# A helical minibinder against an SRPBCC domain-containing protein

Target, an SRPBCC domain-containing protein from the Bacteroidota/Chlorobiota group: MKQKNISKDRVLEMTEVFNTTPERLFKAWTNEKDFAAWYGPEGFEVTYCKLDVRVGGHWRAGISTGDGEEYWMEGKYIEIIEGEKLVFTFNDGSENKNPDLDTIVIITFSKSGNQTIMNFNQSVFPAVRDRDSHYGGWASAFECLREHVEN

Starting binder, 91 residues: MSSSASDRKLTKELMRELASLLLDIAKEEKASFFDAFYYLHQISKRKSPRSRRLLELGLRAVEARKNGDEAEVARLKKEIREVMRAIWAAR

Predicted complex (target, then binder):
């Protein structure tokens, strides 16, 4: 990683520990049924999910509170190392999105005893406000992920 | 009264209603819908007086909306926006 190319204020870094295997956690991110079961913050449900999990494949997810409006996220897979690493672009999938607002998500999974350490990095946000807004979504979603993989 | 908000059980349906309210506010402010996720997370954790106040106001706004009291919803949304700004300023 080259420090000179990254504004730390506009980078989101999260480290989470899960009582599961790297393989199970990786599957939760890459299997469509699994992803749809946990994705999105509490208060939302997944209404659309397509994951073409291959380098260059597209992903798209829609979530809703049930009021008839859907909120969209999408991107493209950049790097996939089974059970170890997942890299994809992450963008607001709305019709009027700014196409220059793509971020890159980098996730690594490493075994630590009977647990898995998930390192999550998302960058570069257009502003600190955007980073903090996304933190709120991921913090809530990862609790749902924990419930999903630890049952 | 704020202690009752900190003890309030947040059912799945209540979280959906709060999320919908916060999404409406984000739309009105011409902000990203991701902003609603930040505030919903603050409500769910409610570790600070301001986050507990946000929950209290949100619950009242959800109830007012159910009752069709548009004036009260608008008034409560103004208070909610003030608390939102205070949460950011407390850095």

The target site comprises a loop spanning Pro41 to Phe44, strand residues including Ile63, Tyr71, Met73 and Phe90, and a helix running from Arg129 to Ser140. The binder meets it mainly through helices 1 and 2. All structures and effects on binding are computed estimates, not measurements. Each mutant alters the baseline, the best binder so far.

## Helix 2 and the adjoining face of helix 1

The binder with alanine 26 to glutamine and tyrosine 38 to phenylalanine should bind more avidly than the starting design. Without its hydroxyl, ring 38 rests against target Ser133 as well as Asp132, perhaps fitting the helix more closely. Position 26 makes no lasting contact, though neither mutation is tested alone. Both enter the baseline.

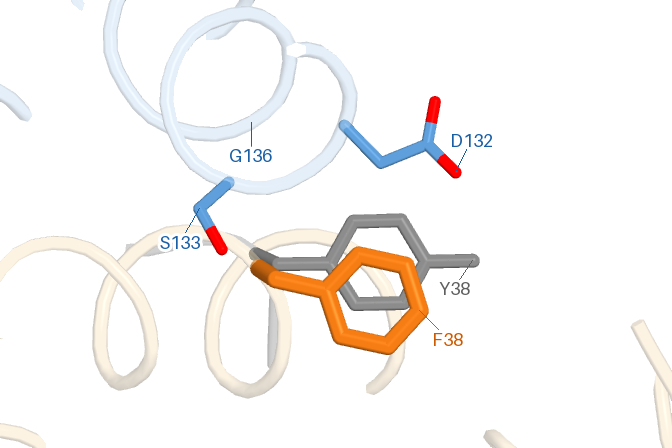
Tyrosine 38 (gray) to phenylalanine (orange), beside target Asp132, Ser133 and Gly136 (blue). Dashes in these pictures mark polar contacts in a single prediction; the description keeps to bonds found in a majority of the models.

Predicted binding is impaired by leucine 10 to tryptophan with phenylalanine 37 to tyrosine. Position 10 stays off the target. Tyr37 keeps the contacts with target Pro41, Phe44, Ile63 and Gly137 and adds Gly136, so its hydroxyl may be costly to bury in this largely nonpolar pocket.

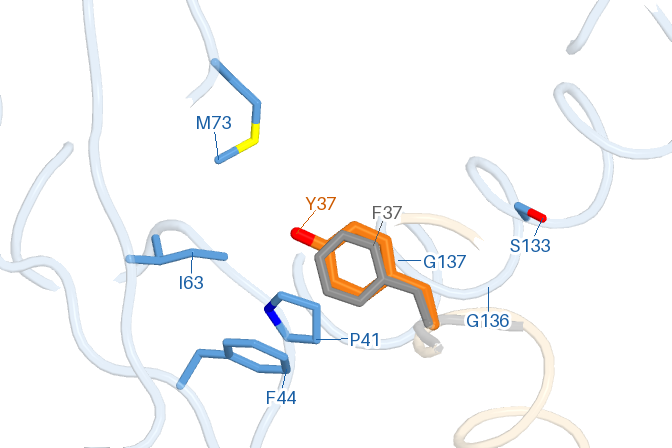
Phenylalanine 37 to tyrosine, among target Pro41, Phe44, Ile63 and Gly137.

Modeled together, alanine 19 to valine, serine 20 to glycine, leucine 23 to phenylalanine and phenylalanine 33 to isoleucine appear to weaken binding greatly. Gly20 forfeits a hydrogen bond to target Asp67. The larger Val19 and Phe23 still meet target Phe44 but may wedge the proteins apart, since binder Phe34 loses target Phe90 and Phe37 loses Ile63.

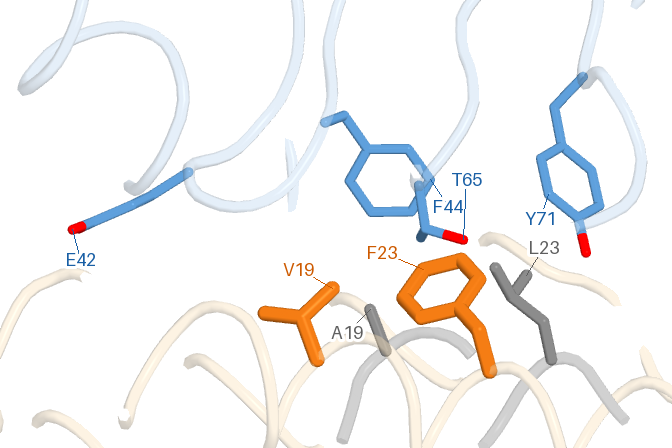
Leucine 23 to phenylalanine and alanine 19 to valine, near target Phe44, Thr65 and Tyr71.

For glutamate 29 to glutamine with phenylalanine 33 to proline, the prediction is a loss of affinity. Position 29 remains outside the interface. Pro33 still touches target Tyr71, but binder Phe34 leaves target Phe90 and Phe38 leaves Ser133, suggesting that proline subtly repositions helix 2.

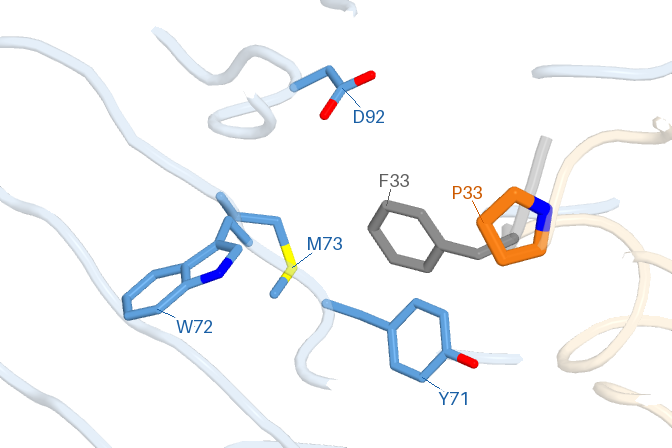
Phenylalanine 33 to proline, near target Tyr71, Trp72 and Met73.

## The edges of the interface

Under leucine 23 to valine and serine 44 to arginine, the modeled interaction is essentially unaffected. Though smaller, Val23 still reaches target Phe44 and Tyr71. Binder Arg44 adds a hydrogen bond to the backbone of target Gly136 and touches Ser140, without evident net benefit. The baseline stands.

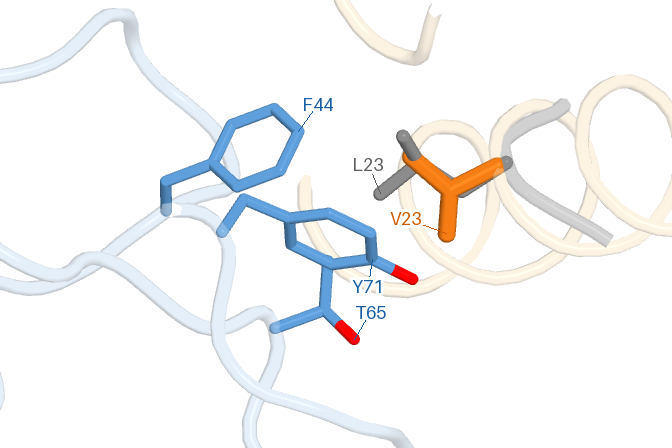
Leucine 23 to valine, facing target Phe44, Thr65 and Tyr71.

The expected affinity with methionine 15 to glutamine and aspartate 35 to tyrosine roughly equals that of the baseline, which is retained. Gln15 still lies against target Glu42. Tyr35 gives up the salt bridge to target Arg129 and the hydrogen bond to Ser133, but leaning on Arg129 and hydrogen bonding to Asp130 may compensate.

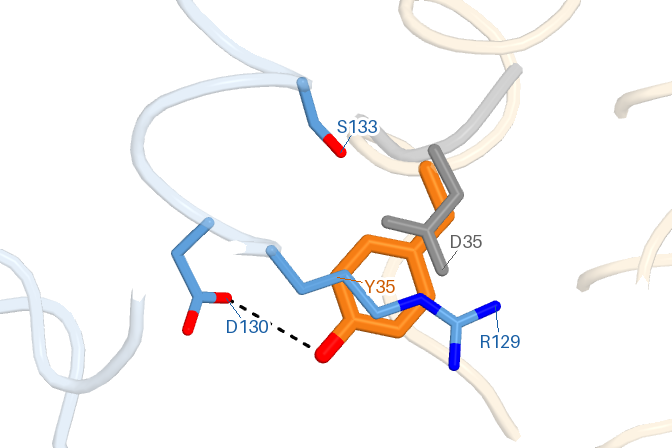
Aspartate 35 to tyrosine, beside target Arg129, Asp130 and Ser133.

## The target strands and the helix beside them

The binder with methionine 1 to leucine, leucine 23 to valine, lysine 30 to glycine and phenylalanine 34 to methionine should bind less avidly than the baseline. Positions 1 and 30 lie off the target, and Val23 keeps its partners. Met34 is the likeliest cause: it retains target Asp92 and His134 but loses the hydrophobic Met73 and Phe90.

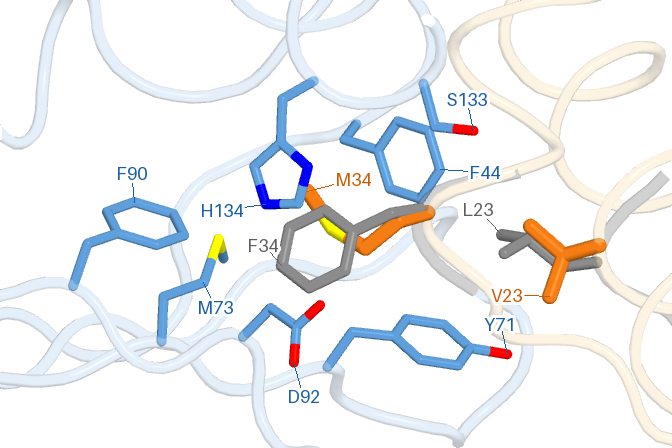
Phenylalanine 34 to methionine and leucine 23 to valine, with target Phe44, Tyr71, Met73 and Phe90.

Computed binding with arginine 16 to glutamate, leucine 23 to methionine, phenylalanine 34 to histidine and aspartate 35 to glutamate is severely impaired. Met23 keeps its partners and Glu35 its salt bridge. His34 hydrogen bonds to target Asp92 but abandons Met73 and Phe90, while Glu16 brings negative charge near target Glu45. Lost hydrophobic burial and repulsion plausibly both contribute.

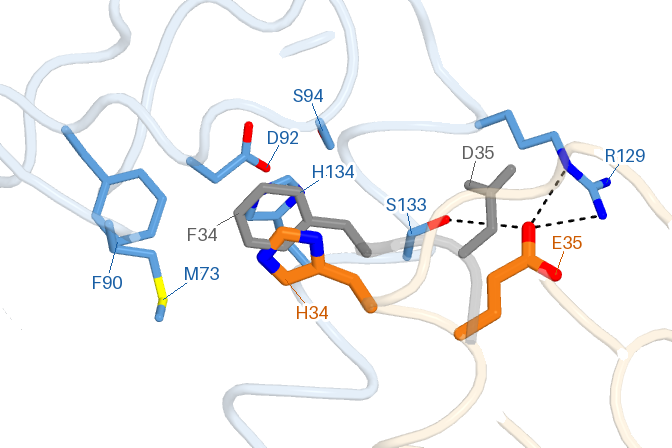
Phenylalanine 34 to histidine and aspartate 35 to glutamate, near target Phe90, Asp92 and Arg129.

Modeling phenylalanine 37 to arginine with phenylalanine 38 to methionine points to far weaker binding. Arg37 loses target Ile63 and places a charge among nonpolar side chains, probably at a high cost in desolvation. Met38 trades target Asp132 for Gly136.

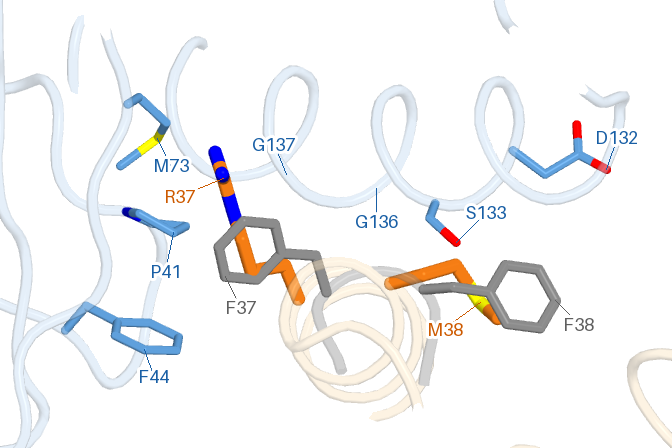
Phenylalanine 37 to arginine and phenylalanine 38 to methionine, with target Pro41, Phe44, Asp132 and Ser133.

For aspartate 35 to leucine, histidine 41 to asparagine, tryptophan 88 to glutamine and arginine 91 to lysine, the prediction is a large loss. Lys91 preserves a salt bridge to target Asp132, but Leu35 cannot form one with Arg129. Asn41 loses target Tyr135, Gln88 only grazes Arg129, and binder Tyr39 no longer hydrogen bonds to that arginine. The damage is probably cumulative along the target helix.

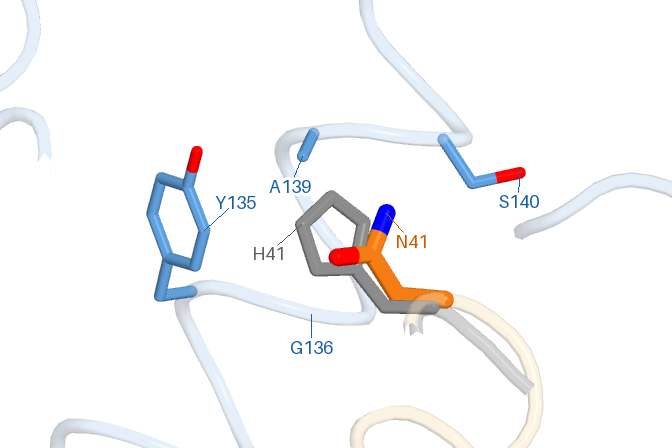
Histidine 41 to asparagine, opposite target Tyr135, Gly136 and Ala139.

## Helix 1 and the target loops

Under leucine 22 to methionine, leucine 23 to valine, serine 44 to arginine and serine 51 to alanine, the modeled interaction is favored. Val23 keeps its partners, binder Arg44 again bonds to the target Gly136 backbone, and Arg16 gains a salt bridge to target Asp67. Because the mutations at 23 and 44 were neutral as a pair, Met22 or Ala51 seems to contribute, presumably indirectly, as neither contacts the target. All four enter the baseline.

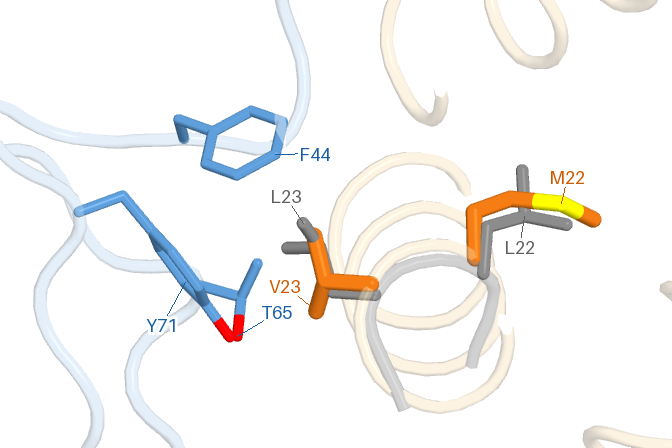
Leucine 23 to valine and leucine 22 to methionine, near target Phe44, Thr65 and Tyr71.

The expected affinity with arginine 16 to lysine, phenylalanine 34 to isoleucine, leucine 40 to phenylalanine and tryptophan 88 to phenylalanine falls far below the baseline's. Lys16 exchanges target Thr65 and Asp67 for Gly43 and Glu45. Ile34 loses target Met73, Phe90 and Leu101, Phe40 loses Phe44, and Phe88 loses Asp132. These conservative substitutions suggest that shape matters alongside chemical class.

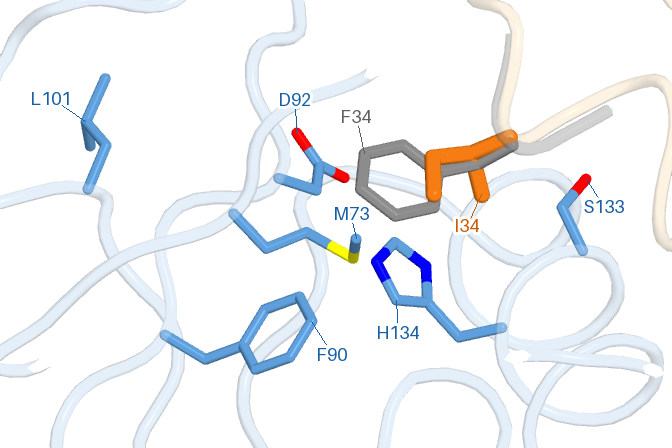
Phenylalanine 34 to isoleucine, with target Met73, Phe90, Leu101 and His134.

## The amino terminus and helix 2

The binder with serine 4 to alanine and serine 6 to leucine should bind about as avidly as the baseline. Both positions lie in the terminal loop, away from the target before and after mutation, and neither change is kept.

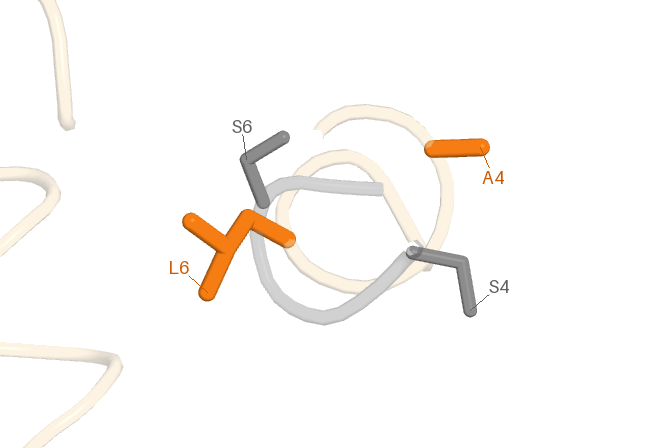
Serine 4 to alanine and serine 6 to leucine, with no target residue close enough to draw.

Predicted binding with phenylalanine 33 to isoleucine and phenylalanine 37 to leucine is impaired. Ile33 still meets target Tyr71, although it cannot stack as a ring can. The shorter Leu37 no longer reaches target Ile63 and probably underfills the pocket.

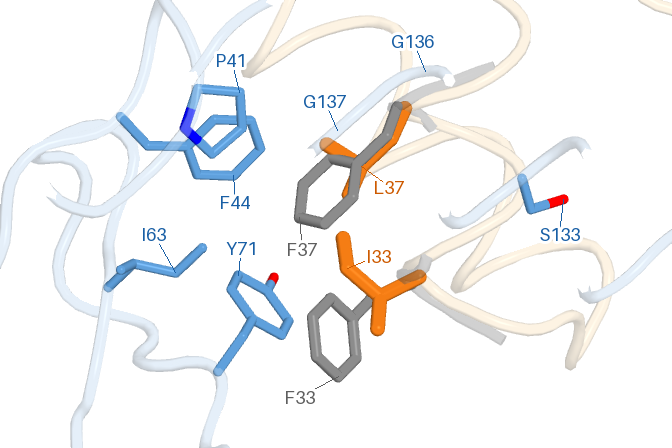
Phenylalanine 37 to leucine and phenylalanine 33 to isoleucine, near target Phe44, Ile63 and Tyr71.

Modeled together, phenylalanine 33 to valine, aspartate 35 to leucine, phenylalanine 37 to methionine and tyrosine 39 to tryptophan appear to weaken binding sharply. Val33 keeps target Tyr71, but Met37 misses Ile63, and both Leu35 and Trp39 lose their links to Arg129. The binder shifts on the target, and its Arg16 releases Thr65 and Asp67, suggesting that the replaced residues jointly hold the orientation.

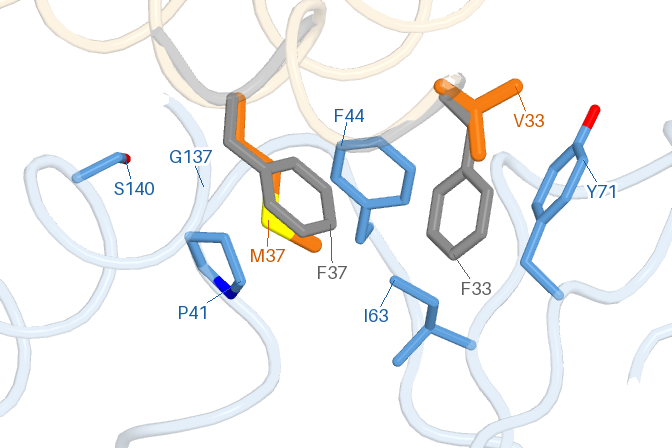
Phenylalanine 37 to methionine and phenylalanine 33 to valine, with the old binder overlaid on the new pose, near target Phe44, Ile63 and Tyr71.

For aspartate 35 to glutamate with arginine 44 to glutamine, the prediction is no appreciable difference, and the baseline stays. Glu35 loses the hydrogen bond to target Ser133 but maintains the salt bridge to Arg129. Gln44 hydrogen bonds to target Ser140 instead of Gly136, apparently an even trade.

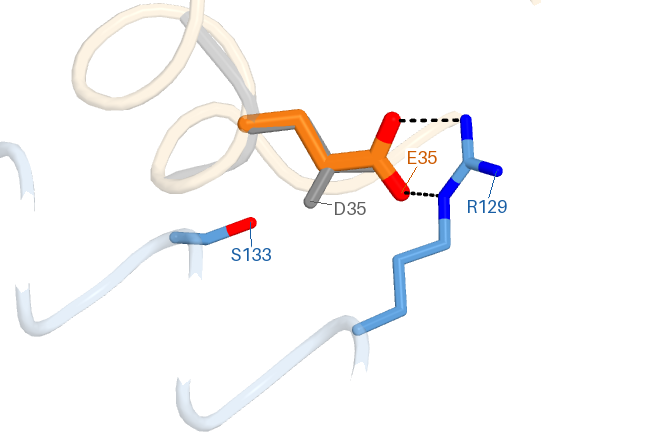
Aspartate 35 to glutamate, beside target Arg129 and Ser133.

## The interface as a whole

The best design carries Met22, Val23, Gln26, Phe38, Arg44 and Ala51. Its interface is confidently modeled, and it is predicted to bind far better than the start.

Final binder: MSSSASDRKLTKELMRELASLMVDIQKEEKASFFDAFFYLHQIRKRKSPRARRLLELGLRAVEARKNGDEAEVARLKKEIREVMRAIWAAR

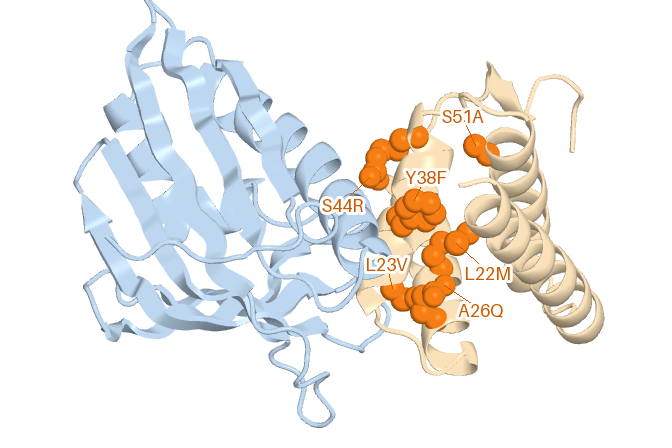
The final complex, with the target pale blue, the binder pale orange and the mutated side chains as orange spheres.

The predictions favor phenylalanine at binder position 34, against target Met73 and Phe90, and at 37, reaching Ile63 beside Pro41 and Phe44. Every mutant replacing either fares worse, although always with other mutations present. The same holds for binder Phe33, against target Tyr71. Along the target helix, the favored binder residues are Phe38, His41 and Trp88, with Tyr39 hydrogen bonding to target Arg129.

On helix 1, the models favor Arg16 and Ser20 facing target Asp67, a small residue at 19, and valine or leucine at 23. Position 35 accepts aspartate, glutamate or tyrosine, each able to make a polar link, and position 44 is permissive. The changes to avoid are polar, charged or non-aromatic replacements at 34 and 37, added bulk at 19 and 23 together, an acid at 16, and leucine at 35 combined with further losses around target Arg129.